# Interface edits to a nanobody designed against YgiN

The target is the quinol monooxygenase YgiN from Desulfovibrio.

Target sequence: MDSIKIVAEIKLKPEYRQELFPVLQALVEGSLTETGNNVYDLTENMSLPGHFFVIEEWKSDKAIEEHNETPHFKAFVTAIDVKGVALSITKPKSLF

Starting nanobody, numbered sequentially rather than by an antibody scheme: QVQLVESGGGLVQPGGSLRLSCAASGFTFSKKAMSWVRQAPGEGFEWVSSIDKGGSTIDGDSAKGRFTTSRDDAKNTLYLQMSNLQPEDTGVYYCATYRIDRSGTLTKSWGQGTQVTVSS

Co-folded model of the target and the binder:
């Protein structure tokens, strides 16, 4: 079965970093419990503080659809939406 | 057309309780996770809680220990049971849902809100 990779990007203003940390932690912890998840790693650009990437791998498109309806994902998207933070989602394809 | 209509707000004394409702239409409510959001007078918006299609919740700091989010899929209704209300809980309460389309674009649907006022 072909797995699906996702790179998600968010850019947080410095004043939001501390406030959003609990919801970001819940997002990671909850996502790692999902049976359809292979990888869920919240990372920060070492050269650009406040620029985050979530490196993800899912077993299927259905697993991603289920993830999008979890309480930890909805908490995350609601929390960033109320702060005006954009979410960018890319599905890169492995070449090799 | 997604429609979300909140109700059940009102005036309540400190320490009191209130149950908010959100009537949903225009989508398959039973398959969607939902959120509550609030805005205090003169403040920005604050995430209150989220609930998945199976009824599992995550609460924001303002809700922990005092508010319970639930859903009745047969009635297409989201609920927020609030207890031990304090003046800082005063504000407009909104229900919300989100979708991600095939292009990865996040879109939101919010209701128009219901006013909660906590004062003696």

All structures and effects described here come from computation, and none has been measured by experiment.

## Trial 1: S56W

Binder S56, in CDR2, only grazes target P71. For S56W, predicted binding to the target is about steady, and the starting design remains the parent, the design on which the next edit is made. The tryptophan also just grazes P71, which suggests that this position lies too far out for a large ring to add useful packing.

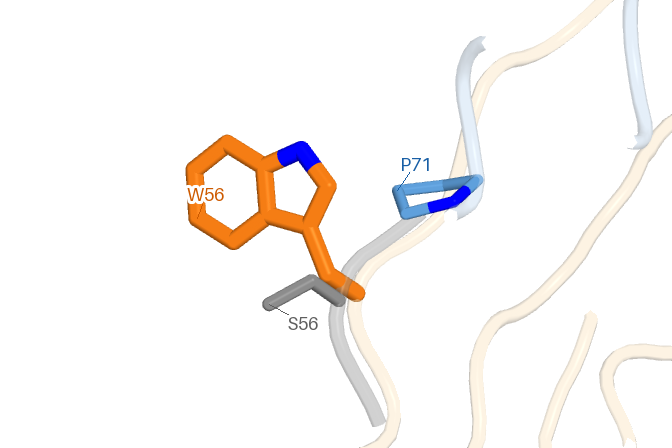
S56W beside target P71, with the old side chain in gray, the new one in orange and the target in blue. Dashes in these pictures mark polar contacts in a single prediction; the discussion ignores those that don't recur across predictions.

## Trial 2: K32R + D52S

Binder K32, in CDR1, packs against target E69 and forms a salt bridge with it, while lying near target K74. Binder D52, in CDR2, rests on target T70 and P71. When K32R + D52S is modeled, the complex is stabilized, and both edits enter the parent.

R32 keeps the salt bridge without the close approach to the positive charge of K74, and S52 still contacts T70 and P71. Reduced repulsion or a better fit of the small, neutral serine could explain the gain, but the trial does not separate them.

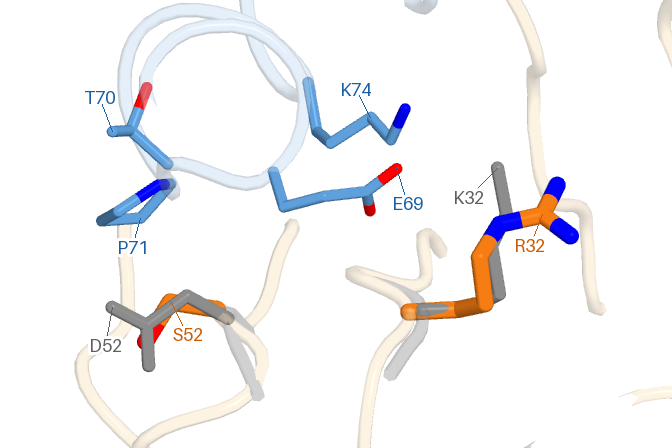
K32R + D52S with target E69, T70, P71 and K74.

## Trial 3: G104L

Binder G104, in CDR3, makes only marginal contact with target I89. Should G104L be made, recognition of the target is predicted to improve, and the edit is carried forward. The leucine lies against target I89 and T90 in a strand and K91 in the adjoining loop. It probably helps by burying surface that glycine, with no side chain, cannot cover.

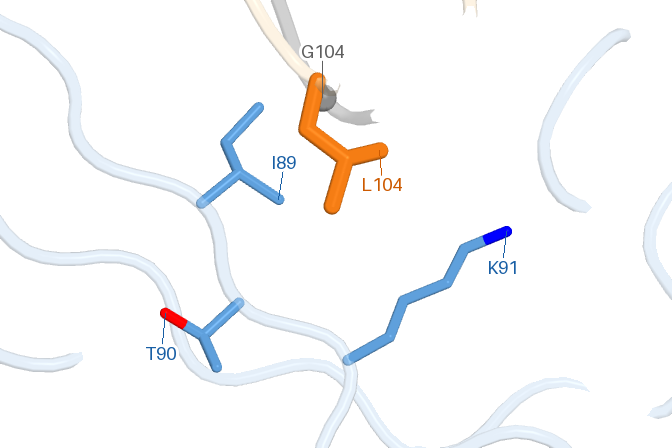
G104L with target I89, T90 and K91.

## Trial 4: Y98R

Binder Y98, in CDR3, packs along a target helix at V77, T78 and D81. It also makes a hydrogen bond to D81 and a backbone hydrogen bond to target K74. In this model, Y98R appears to leave the binder far worse at binding the target, so the parent is kept.

The variant cannot be placed reliably, leaving its contacts unknown. A flexible, charged chain is likely a poor substitute for the ring, even with acidic D81 nearby.

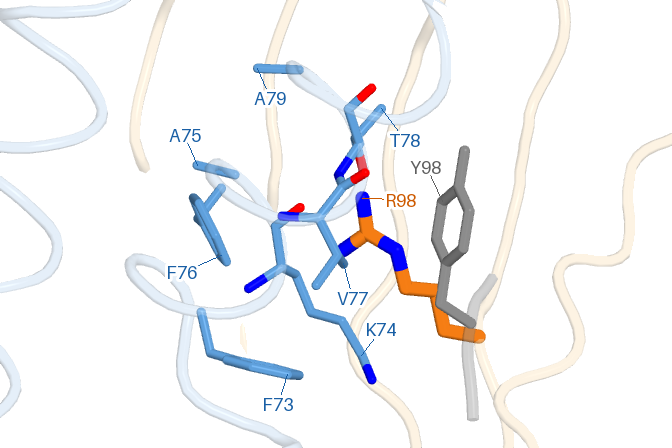
Y98R laid onto the parent's pose, with target residues F73 through A79.

## Trial 5: I58F + L104F

Binder I58, in CDR2, contacts target P71, H72 and A75, while binder L104 covers target I89, T90 and K91. For I58F + L104F, predicted binding is much lower, and neither edit is retained.

F58 reaches target V23 and A26 but gives up H72, and F104 loses T90. A rigid ring may fit less well than a branched aliphatic chain at one or both sites, though the loss cannot be assigned to either edit.

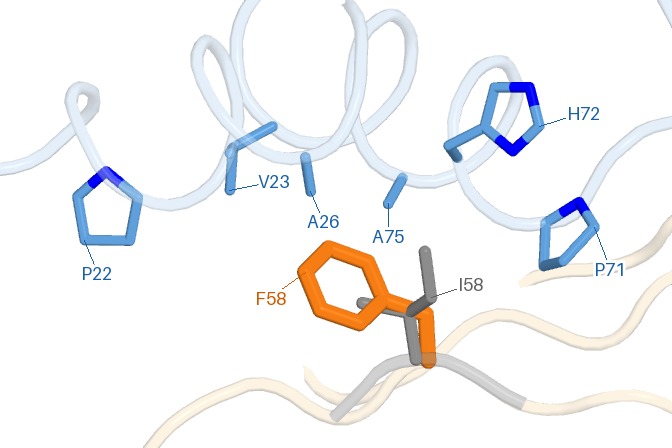
I58F with target P22, V23, A26, P71, H72 and A75.

## Trial 6: A33R

Binder A33, in CDR1, sits against target E69 and K74 and makes a backbone hydrogen bond to E69. When A33R is modeled, the complex is strongly destabilized, and the parent keeps alanine. No dependable binding geometry emerges. Arginine is probably too large for this closely packed spot, and it would bring another positive charge toward K74.

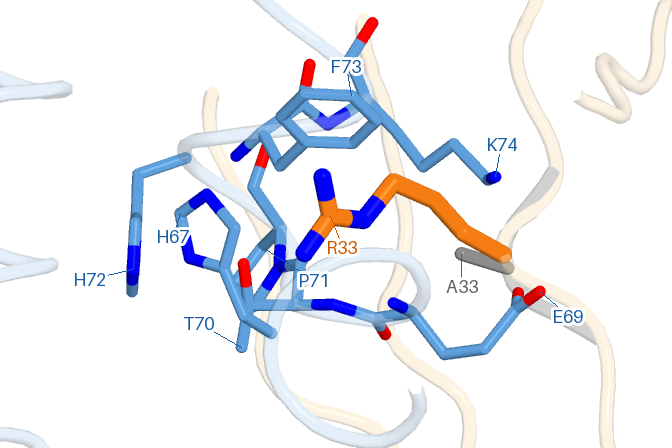
A33R laid onto the parent's pose, with target H67 and E69 through K74.

## Trial 7: S50R

Binder S50, in CDR2, touches target K74 and A75 and hydrogen-bonds to the A75 backbone. Should S50R be made, recognition is expected to deteriorate sharply, so the parent stands. The prediction does not settle on a trustworthy complex. Because serine is already within bonding distance of the helix backbone, there is presumably little room for arginine, whose charge may also repel K74.

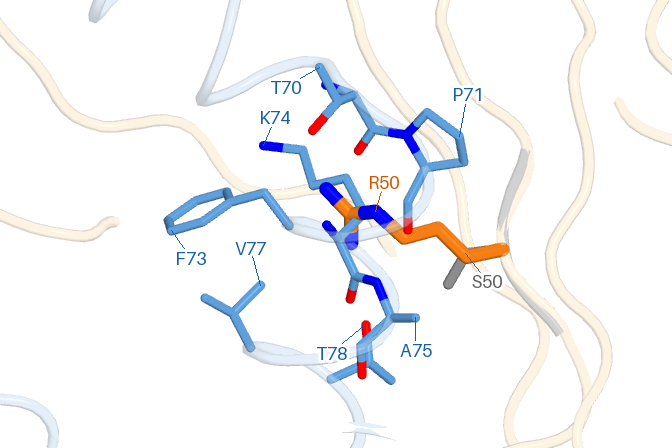
S50R laid onto the parent's pose, with target residues including P71, K74, A75 and T78.

## Trial 8: I58L

Binder I58 lies against target P71, H72 and A75. In this model, I58L appears to leave the binder not appreciably better or worse at binding the target, and isoleucine stays. Leucine contacts the same residues, as might be expected of an isomer with similar volume and hydrophobicity.

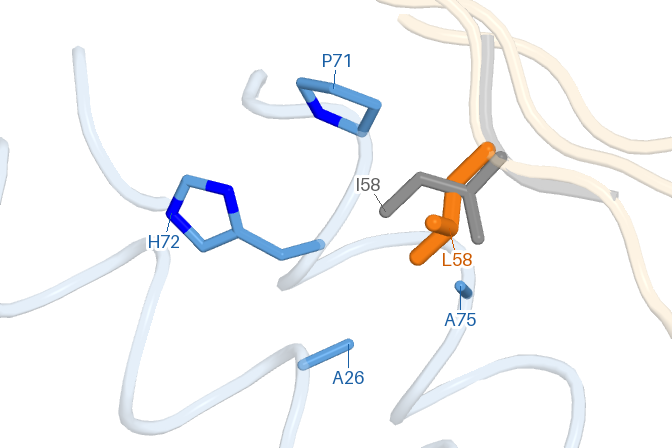
I58L with target A26, P71, H72 and A75.

## Trial 9: S52L

Binder S52, introduced in trial 2, rests on target T70 and P71. For S52L, computed binding is far lower, and the edit is dropped. The variant's position on the target is too uncertain to read contacts from. A likely cause is that leucine crowds the place where the target loop at T70 enters the helix.

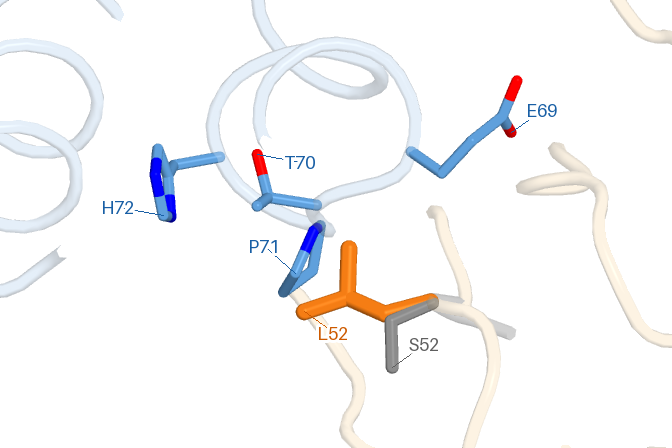
S52L laid onto the parent's pose, with target E69, T70, P71 and H72.

## Trial 10: S52G

The same binder serine, next to target T70 and P71, is replaced by glycine. When S52G is modeled, the complex is stabilized, and the parent now carries R32, G52 and L104.

G52 only brushes target E69, T70 and P71, so added packing does not explain the gain. Taken with the leucine result, this suggests that space is tight and that removing the side chain lets CDR2 settle more comfortably.

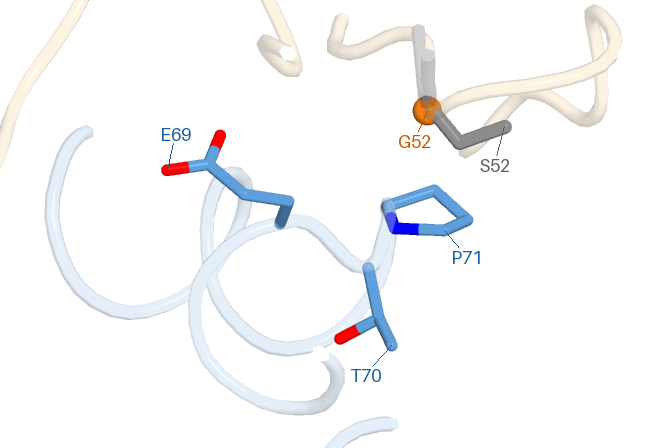
S52G with target E69, T70 and P71.

## Trial 11: S35L

Binder S35, in CDR1, contacts target T78 and hydrogen-bonds to it. Should S35L be made, recognition is predicted to deteriorate greatly, and the parent is unchanged.

L35 touches target K74 instead of T78, and the hydrogen bond is gone. Binder V37, W47 and S50 also lose their packing against target V82, A79 and K74, respectively. The bulkier side chain seems to disturb how this whole face meets the helix.

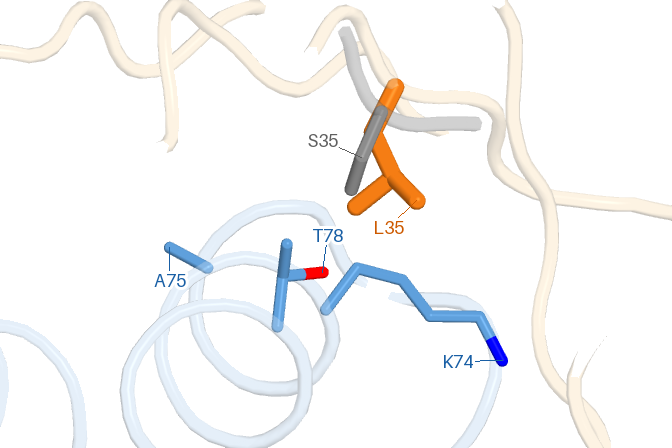
S35L with target K74, A75 and T78.

## Trial 12: M34R + I100T

Binder M34, in CDR1, has slight contact with target K74, and binder I100, in CDR3, packs against target F73 and I89. In this model, M34R + I100T appears to leave the binder much worse at binding the target, and both edits are discarded.

R34 makes no consistent target contact and T100 merely skims target N68, although binder R32 gains packing against target E69. Losing the hydrophobic contact with F73 and I89 is a plausible cause. However, position 34 usually points into a nanobody's core, where arginine could also do harm.

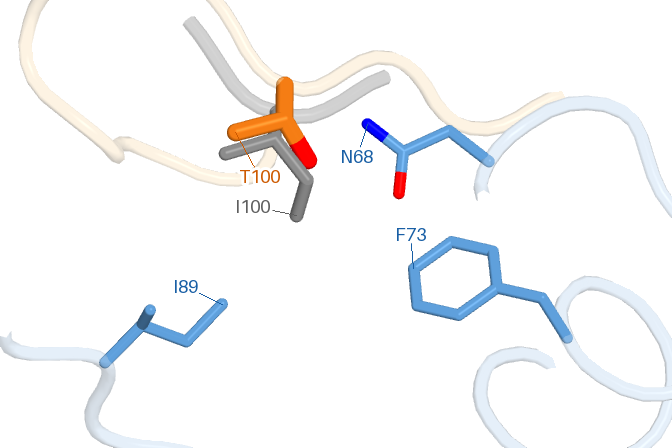
I100T with target N68, F73 and I89.

## Trial 13: S56F

Binder S56 still lies at the edge of contact with target P71. For S56F, predicted binding is essentially steady, and serine stays in the parent. Like tryptophan before it, phenylalanine hardly engages P71, so the position seems to tolerate aromatic bulk without benefiting from it.

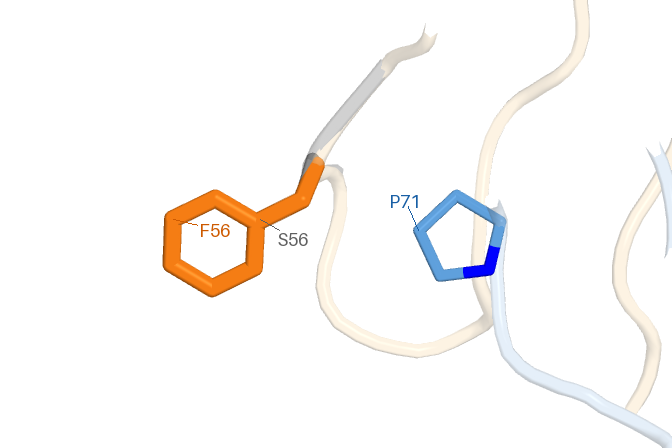
S56F beside target P71.

## Trial 14: A33E

Binder A33 contacts target E69 and K74, with its backbone hydrogen bond to E69. When A33E is modeled, the complex is greatly destabilized, and alanine is again retained.

The binder shifts on the target, and E33 keeps only the K74 contact. Binder R32 loses its salt bridge to E69, and binder S35 loses its hold on target T78. A new backbone hydrogen bond from binder F45 to target K83 and a salt bridge from binder R102 to target E65 do not compensate. Since side chains of both charges fare badly here, size is the likeliest shared cause.

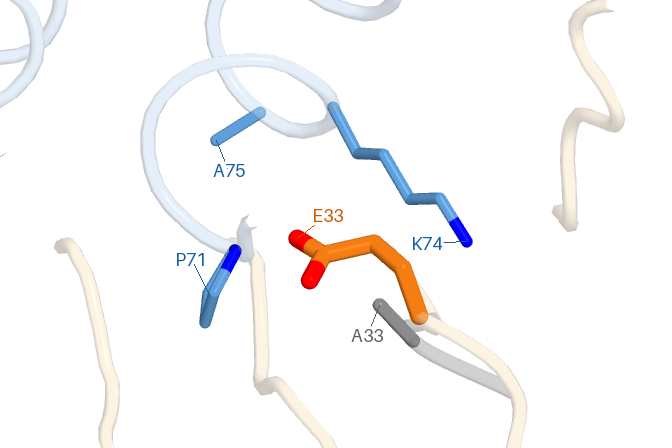
A33E with the parent laid onto the variant's pose, showing target P71, K74 and A75.

## Trial 15: Y98L + L104P

Binder Y98 lies along target K74, V77, T78 and D81, and binder L104 covers target I89 through K91. Should Y98L + L104P be made, recognition is expected to deteriorate severely, so the parent is kept.

No reliable arrangement of the complex is found. Leucine lacks the ring and hydroxyl of tyrosine, while proline restricts the backbone and may reshape CDR3. Either or both could be responsible.

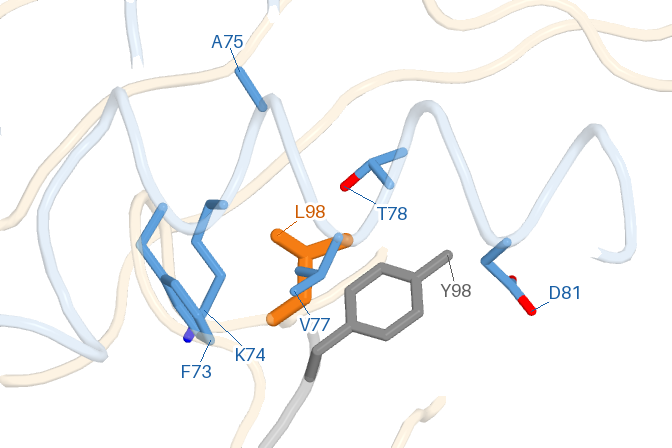
Y98L laid onto the parent's pose, with target F73, K74, A75, V77, T78 and D81.

## Trial 16: R32H + Y98H

Binder R32 forms a salt bridge with target E69, and binder Y98 packs along the target helix, hydrogen-bonding to K74 and D81. In this model, R32H + Y98H appears to leave the binder worse at binding the target, and neither edit is adopted.

H32 trades the salt bridge for a hydrogen bond and packing with E69. H98 keeps most of the tyrosine's contacts and adds a hydrogen bond to target T78, but no longer packs against K74. Binder L104 also loses target T90. The missing charge pair, the reduced packing or both may account for the decline.

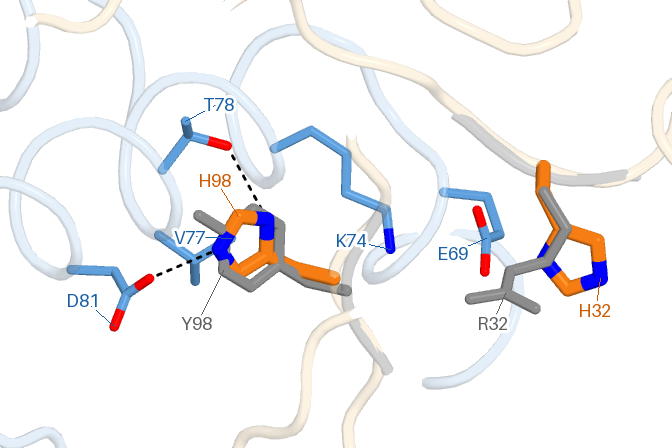
R32H + Y98H with target E69, K74, V77, T78 and D81.

## Trial 17: S35E + K108R

Binder S35 hydrogen-bonds to target T78, and binder K108, in CDR3, packs against target D81 and forms a salt bridge with it. For S35E + K108R, predicted binding is lower, and the parent stands.

E35 keeps the T78 hydrogen bond and also touches target K74, while R108 reproduces the lysine's contacts. The contacts therefore do not explain the loss. Crowding at position 35 would agree with S35L, but an effect of K108R cannot be excluded.

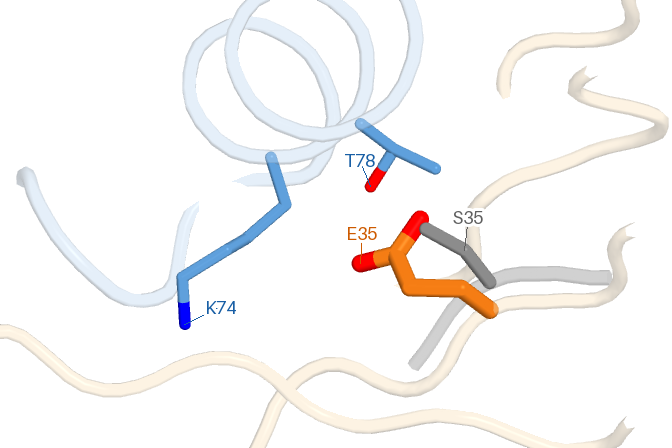
S35E with target K74 and T78.

## Trial 18: I58L

Binder I58 still touches target P71, H72 and A75, now in a parent containing G52. When I58L is modeled on this background, the complex is largely unaffected, and isoleucine is kept. Leucine retains H72 and A75 and exchanges P71 for target A26, apparently an even trade.

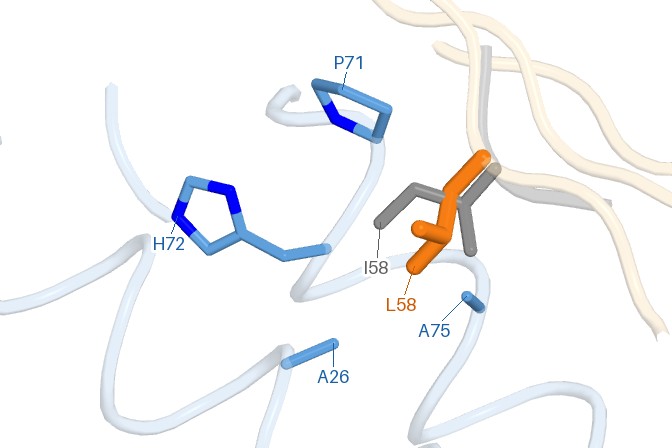
I58L with target A26, P71, H72 and A75.

## Final design: K32R + D52G + G104L

The best design overall is the one from trial 10. It is predicted to bind far better than the starting nanobody, and its interface is modeled with confidence.

Final sequence: QVQLVESGGGLVQPGGSLRLSCAASGFTFSKRAMSWVRQAPGEGFEWVSSIGKGGSTIDGDSAKGRFTTSRDDAKNTLYLQMSNLQPEDTGVYYCATYRIDRSLTLTKSWGQGTQVTVSS

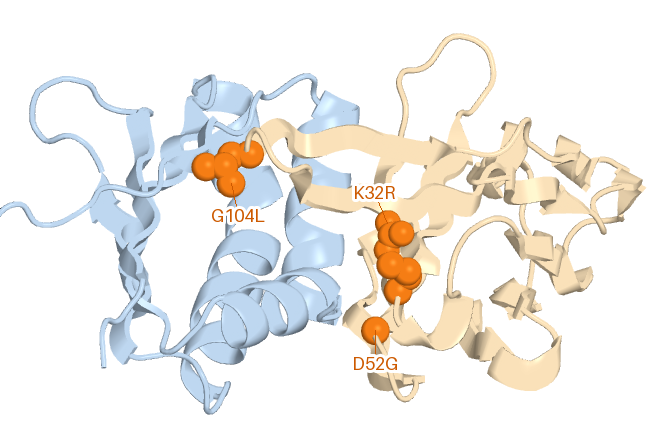
The whole final complex, with the target in pale blue, the binder in pale orange and the side chains that differ from the start as orange spheres.

The predictions favor a binder that lies closely along the target helix from P71 to V82. Binder Y98 supplies ring packing and hydrogen bonds, and every variant that replaces it fares worse. Binder V37, F45, W47, L106 and W110 add hydrophobic contact, although no trial tests them. Positive side chains at binder positions 32 and 108 pair with target E69 and D81. Beside the helix, the favored design uses aliphatic side chains, with I100 on target F73 and I89, and L104 on target I89 through K91.

Where the chains approach closely, the predictions favor small binder residues: alanine at 33, hydrogen-bonding serines at 35 and 50, and glycine at 52. Position 58 accepts isoleucine or leucine, and aromatic rings at 56 bring no clear gain. The main things to avoid are larger side chains at 33, 35, 50 and 52, arginine at 98 and, on the evidence of paired edits only, phenylalanines at 58 and 104 or M34R with I100T.